# Side-Chain Choices in a Minibinder Against a Bacterial Isomerase

A lone tryptophan, the only one in the target sequence, sits near one end of a largely helical binding site that mixes hydrophobic and charged side chains. The target is 5-carboxymethyl-2-hydroxymuconate isomerase from Alphaproteobacteria, and its designed partner is a 93-residue minibinder.

Target sequence: MAHLSFEYSANLEPELDLQAFCDLMRDVMRDSGVFPLGGIRVRGTRVDVCAVASGEPEIAFIDMTVRMGQGRDEATRTEVTETLYSAAEDWLRPRIGETPFALSLEIMEIDARFAEKRFNSLHAFLKAKDVSGG

Starting binder sequence: QDVDDPNQVYSPAQAQRLLDLLKEFLEDAARRRGLSPRDEHLILLLAAMYRMLEMMAARGDQAGIRNAVRVTLELLRAVDQGYARRWYAIARE

The predicted pose of the binder on its target:
């Protein structure tokens, strides 16, 4: 199970194709080989009400949180952090330009003792799609 | 789409040649103009694969290297078959 949640300031919505960003981040997670595809979920949330730094309305941000299952070592978590952050940065830098902007990412582990995911047909859906040739 | 032998071992020299080739591709791609959104997406994925392979090779993580080599080949085939053929030739040495 791997969730990437990003919150973004509303002033970015007219400037960025945030669905394309979402798709990129899903595909980076898929290609890492660390997460099964059926366990990957990426989502964005617009923040309409915020106060950032000195408060100018042009200041923008994207905050990313990755929640992943336990059992991956510190080196793997570091690699995931660097890969996801760098991919996001590479997509964002040419699009942000001179906008005052902050990008952050943190990783949290899901405590399996207090998590449930038994209702999930995505793995079966993906397996059936592979057999049919896609 | 056939994948690499799950027992393939990549030497440090072979991994370095793969990294050099992918860096060459990414430098060439940075000079291209008029990229479609699809091509930009694939190039960004390839940049991510460069970073993954670099870190996996530094750790000697053979399972990670095998994954990165296989995924990179698929991405190259989608964006530049010339580089995909060169990648495959090195990976199969």

Every structure here, like every gain, loss or neutral result, is computed rather than measured.

The binder meets the target mainly through helix 2, along residues 40 to 59, with N67 and V71 joining from helix 3. Each variant adds one mutation to the template, meaning the best design so far, and is judged against it. The starting binder is the first template.

## E40→R

Introducing E40→R is predicted to lower binding to the target sharply. In the template, E40 on helix 2 forms a salt bridge with target R95. With arginine there, the binder cannot be placed reliably on the target. A likely reason is that the mutation turns an attraction into a repulsion between positive charges. The template keeps E40.

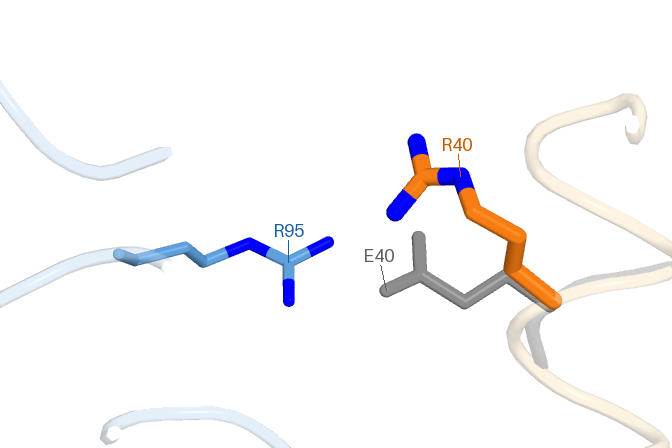
E40→R overlaid on the template's pose near target R95, with the old side chain in gray, the new one in orange and the target residue in blue. Only one of the repeated predictions is pictured each time, with dashes for its possible hydrogen bonds; some don't hold up in repeat predictions, and the text doesn't count them.

## M56→V

Predicted binding to the target under M56→V is greatly improved. Methionine, late in helix 2, rests against target E79, whereas the shorter valine only grazes it. Nearby, binder M52 trades its contact with target D31 for one with E79, and binder D61 comes close to E79, a normally unfavorable pairing of like charges.

These contacts do not clearly explain so large a gain, though removing a long nonpolar chain from beside a carboxylate may let the helix settle better. This variant becomes the template.

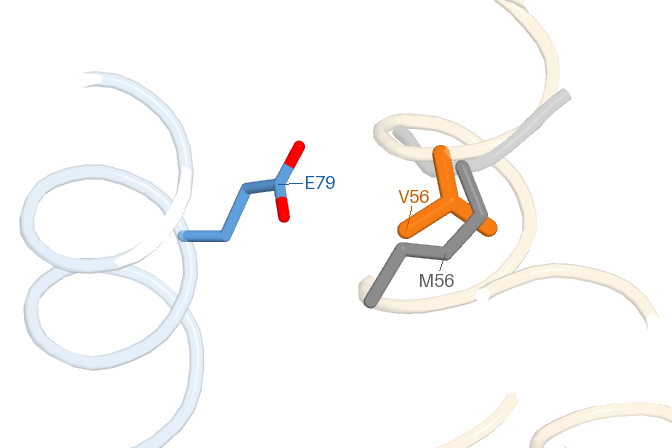
M56→V in the binder, shown with target E79.

## R51→H

The predicted change in binding for R51→H is a large decrease. From the middle of helix 2, R51 lies against target S86 and forms a salt bridge with target D90. The histidine variant yields no dependable model of the complex. Histidine is shorter, stiffer and mostly uncharged at neutral pH, so it probably reproduces neither arginine's reach nor its attraction to an acidic surface. R51 stays.

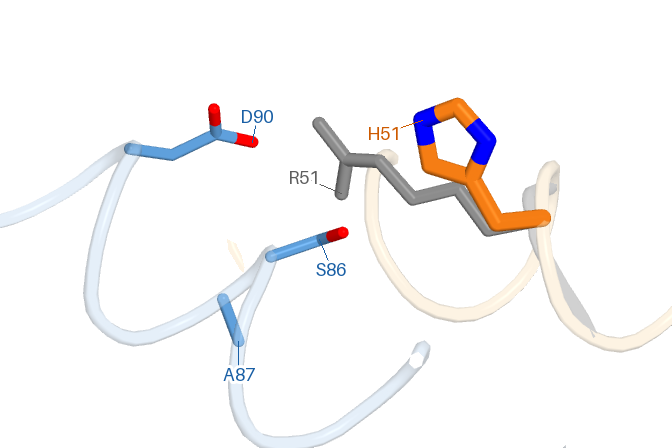
R51→H superimposed on the template's pose, with target S86, A87 and D90.

## L42→N

From what the model says, L42→N likely enhances binding. Position 42 belongs to helix 2, but neither leucine nor asparagine makes a lasting contact with the target, so the interface offers no explanation. An indirect effect on the binder's own shape is possible. N42 joins V56 in the template.

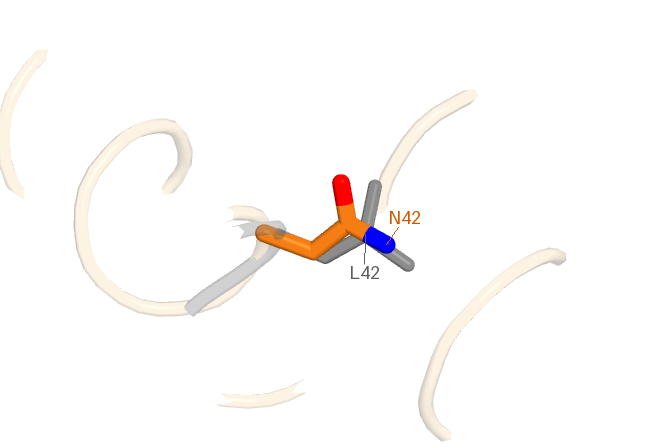
L42→N in the binder, with no target residue near enough to draw.

## V71→Y

Introduced into the binder, V71→Y gives a predicted affinity that is severely compromised. V71 reaches from helix 3 to touch target D31, and with tyrosine in its place the bound arrangement becomes uncertain. The large, rigid ring may not fit where the compact valine sits. The template retains V71.

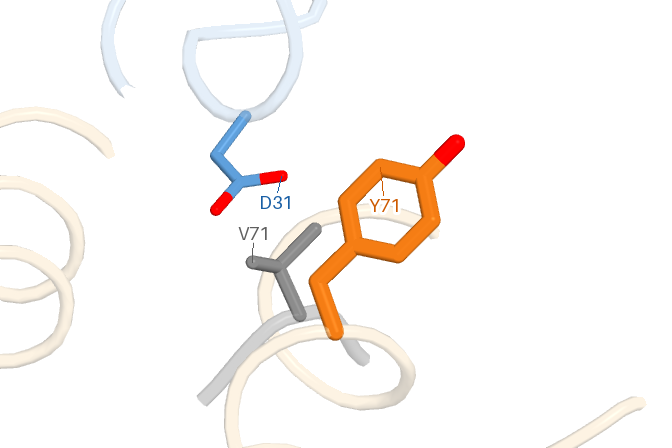
V71→Y in the binder, shown with target D31.

## V56→R

Introducing V56→R is expected to raise binding to the target. Where valine hardly reaches target E79, arginine lies along it and forms a salt bridge, while also making a hydrogen bond to the backbone of target S32. Its long chain and positively charged tip plausibly suit a spot that offers both a carboxylate and a backbone acceptor.

Elsewhere, binder H41 gains packing against target D27, binder R59 loses its packing against E79, and binder N67 gives up hydrogen bonds to the backbone of target D31 and S32. The exchange appears worthwhile, and the template now carries N42 and R56.

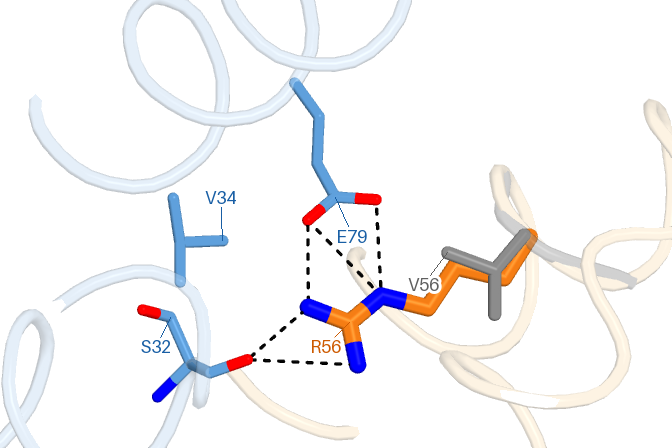
V56→R in the binder, with target S32, V34 and E79.

## R56→A

Modelled binding to the target under R56→A is impaired. Alanine merely brushes target E79, losing both the salt bridge and the hydrogen bond to target S32. Binder D61 again approaches the like-charged E79. Binder N67 recovers its hydrogen bonds to the target backbone, but these apparently do not make up for the missing arginine. R56 remains.

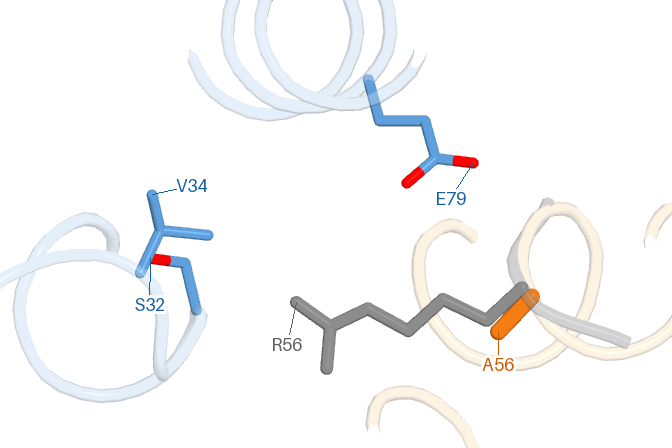
R56→A in the binder, with target S32, V34 and E79.

## L44→A

For L44→A, the computed change in binding is essentially none. Leucine on helix 2 contacts target L24, D90 and the tryptophan, W91, while alanine keeps only L24. A leucine against an aromatic ring can look indispensable in a structure, yet this result suggests that its extra contacts add little. With no gain to carry forward, the template keeps L44.

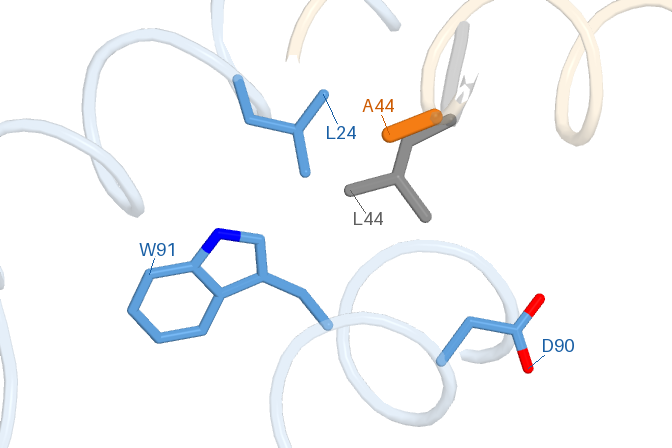
L44→A in the binder, with target L24, D90 and W91.

## E40→D

According to the model, E40→D likely has little effect on binding. Aspartate is one methylene shorter than glutamate and loses the salt bridge to target R95, leaving it without a regular partner. Set beside E40→R, this suggests that the bridge itself is dispensable and that the earlier harm comes from putting arginine near R95. The template is unchanged.

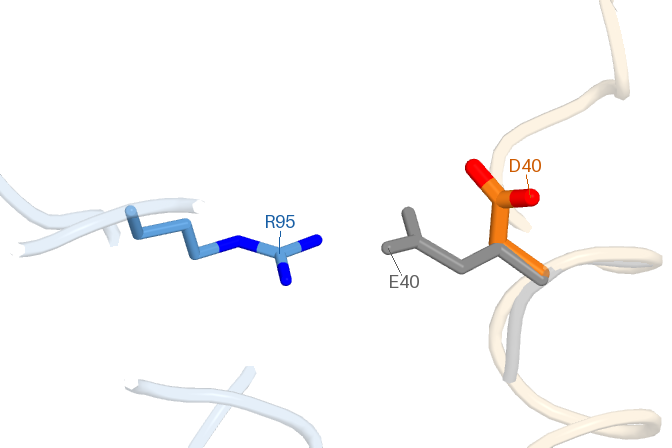
E40→D in the binder, shown with target R95.

## R51→K

Placed in the binder, R51→K gives a predicted affinity that is largely conserved. Lysine maintains the contact with target S86 but not the salt bridge to target D90. Since histidine fares so much worse, a long, flexible, positive side chain may matter more here than that particular bridge. The template continues with R51.

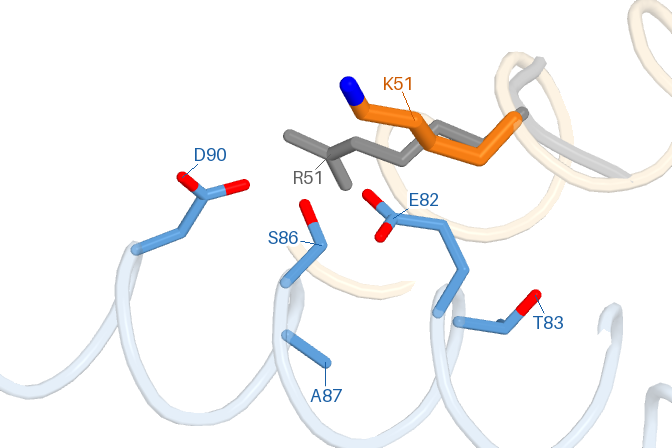
R51→K in the binder, with target E82, T83, S86, A87 and D90.

## V71→K

Introducing V71→K is predicted to leave binding to the target intact. Like valine, lysine leans on target D31, and it forms no salt bridge despite the opposite charges. Binder N67 regains its hydrogen bonds to the backbone of target D31 and S32. Tolerance of a long, flexible chain points to ring shape as tyrosine's likely problem. V71 is retained.

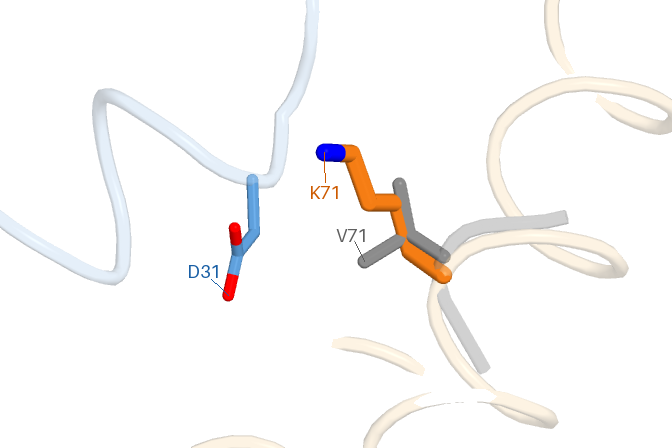
V71→K in the binder, shown with target D31.

## A48→K

Computed binding to the target under A48→K is badly impaired. In the middle of the helix 2 binding face, alanine's methyl group sits against target V28. The lysine variant finds no convincing way to dock. This close, hydrophobic spot probably lacks room for a long side chain, and burying a charge there would be costly. A48 stays.

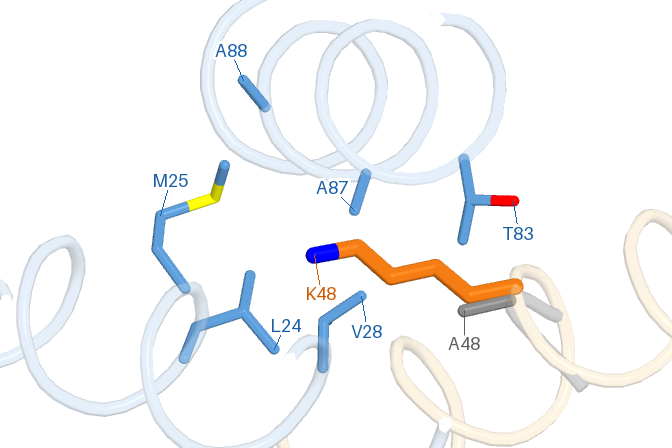
A48→K overlaid on the template's pose, with target L24, M25, V28, T83, A87 and A88.

## A47→Y

The predicted change in binding for A47→Y is negligible. At this helix 2 position, alanine and tyrosine both make only glancing contact with target D90. Consecutive helical residues point about 100 degrees apart, which may be why position 47 accepts a large side chain while its neighbor does not accept lysine. The mutation is not carried forward.

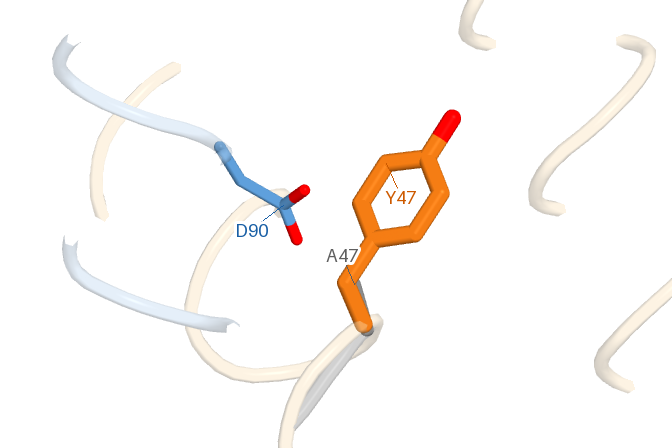
A47→Y in the binder, shown with target D90.

## M55→R

Going by the model, M55→R likely leaves binding about where it is. Methionine on helix 2 touches target E79 and E82, while arginine touches only E79 and makes no salt bridge. Binder N67 again picks up its hydrogen bonds to the target backbone. Because E79 already pairs with binder R56 and R59, another positive charge may have little to add. The template keeps M55.

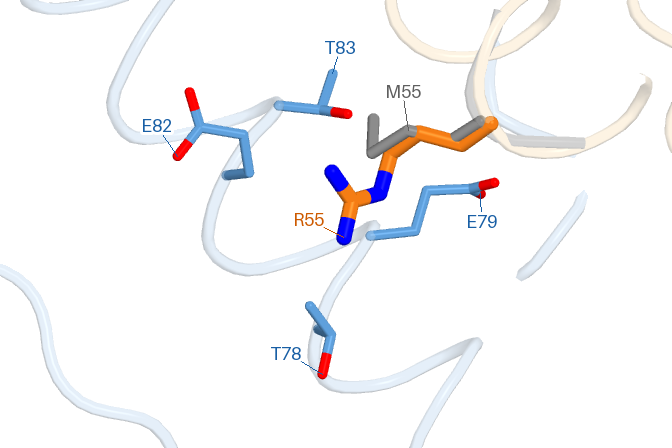
M55→R in the binder, with target T78, E79, E82 and T83.

## R56→D

Introduced into the binder, R56→D gives a modelled affinity that is heavily compromised. Arginine's links to target S32 and E79 are removed, and no trustworthy complex emerges. Aspartate would put a negative charge near E79, so repulsion could explain why it fares worse than the simple truncation to alanine. R56 is kept.

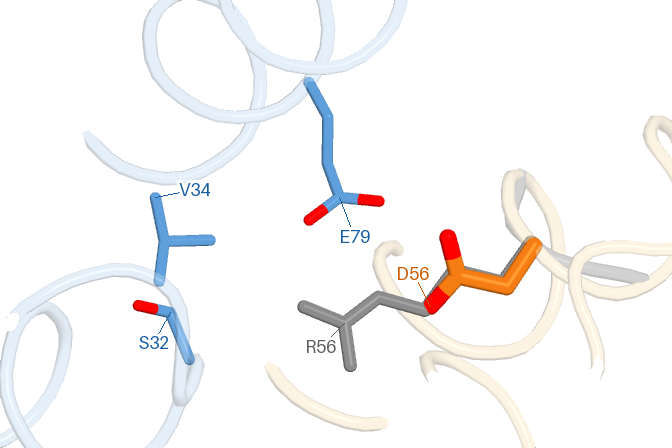
R56→D superimposed on the template's pose, with target S32, V34 and E79.

## L45→I

Introducing L45→I is expected to leave binding much the same. Leucine on helix 2 nestles against target L24, D27 and V28, whereas isoleucine contacts target D31 instead. The two have similar size and hydrophobicity, which may matter more than the exact partners they touch. The template retains L45.

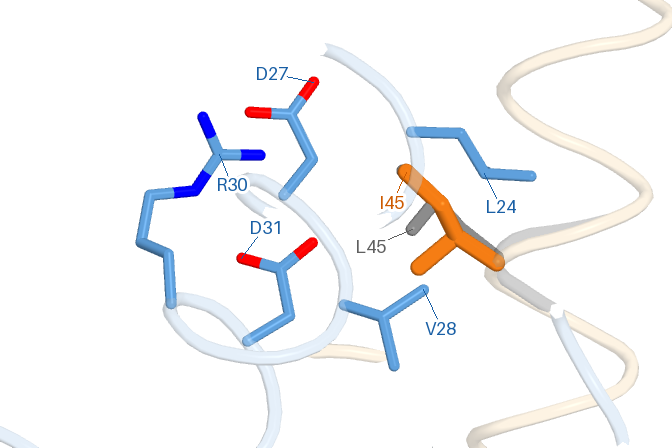
L45→I in the binder, with target L24, D27, V28, R30 and D31.

## R56→P

Predicted binding to the target under R56→P is strongly impaired. Proline scarcely reaches target E79 and supplies neither the salt bridge nor the hydrogen bond to target S32. The effects also spread: binder R51 loses its bridge to target D90, and binder H41 its packing against target D27. Binder M52 regains contact with target D31, and binder N67 its hydrogen bonds to the target backbone.

Proline lacks the amide hydrogen used in helical hydrogen bonding, so a distortion of helix 2 could account for these distant changes. The template is unchanged.

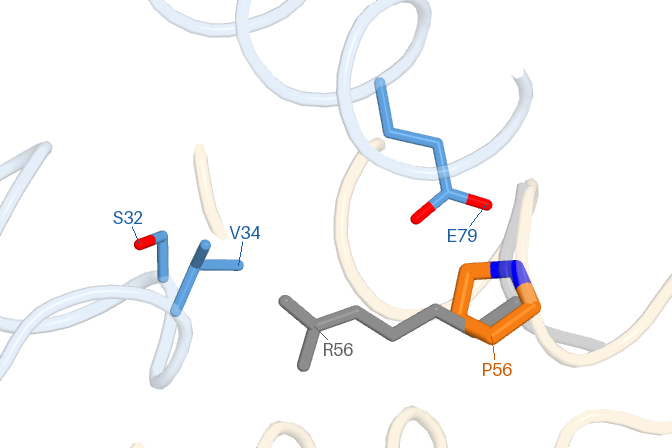
R56→P in the binder, with target S32, V34 and E79.

## The design with L42→N and M56→R

The best design overall carries L42→N and M56→R, the latter by way of valine. Its predicted binding is far better than that of the starting binder, and its interface is modelled with confidence.

Final binder sequence: QDVDDPNQVYSPAQAQRLLDLLKEFLEDAARRRGLSPRDEHNILLLAAMYRMLEMRAARGDQAGIRNAVRVTLELLRAVDQGYARRWYAIARE

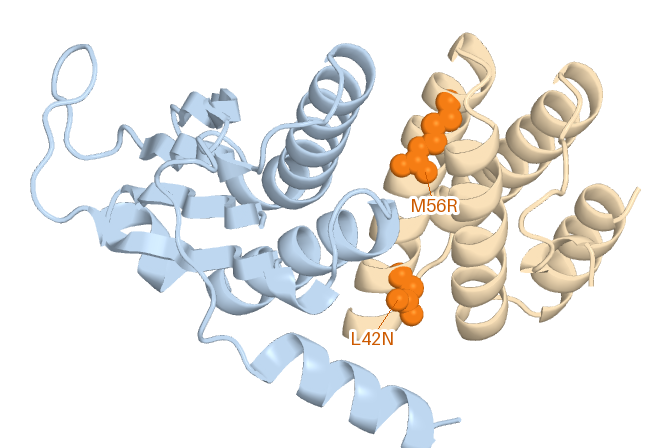
The whole final complex, with the target in pale blue, the binder in pale orange and the side chains changed by L42→N and M56→R as orange spheres.

## What this target wants from a binder

The predictions favor a helix that presents hydrophobic side chains to target L24 and V28, and positive ones toward target E79 and D90. On the binder, that means a small residue at 48, leucine or isoleucine at 45, and arginine or lysine at 51. At 56, arginine does best among the residues tried, reaching both target E79 and the backbone of target S32. Asparagine is preferred to leucine at 42, for reasons the contacts do not reveal.

Binder H41, M49, M52 and R59 complete the modelled interface, although no variant tests them. Other binder positions allow some freedom: aspartate at 40, alanine at 44, tyrosine at 47, arginine at 55 and lysine at 71 are each tolerated singly, without predicted benefit.

The predictions disfavor arginine at 40 and aspartate at 56, both of which would face a like charge on the target. They also argue against lysine at 48, histidine at 51, tyrosine at 71 and proline at 56. Removing a single salt bridge can cost little in these models, while the largest losses accompany likely charge conflicts, poor fit or a disturbed helix.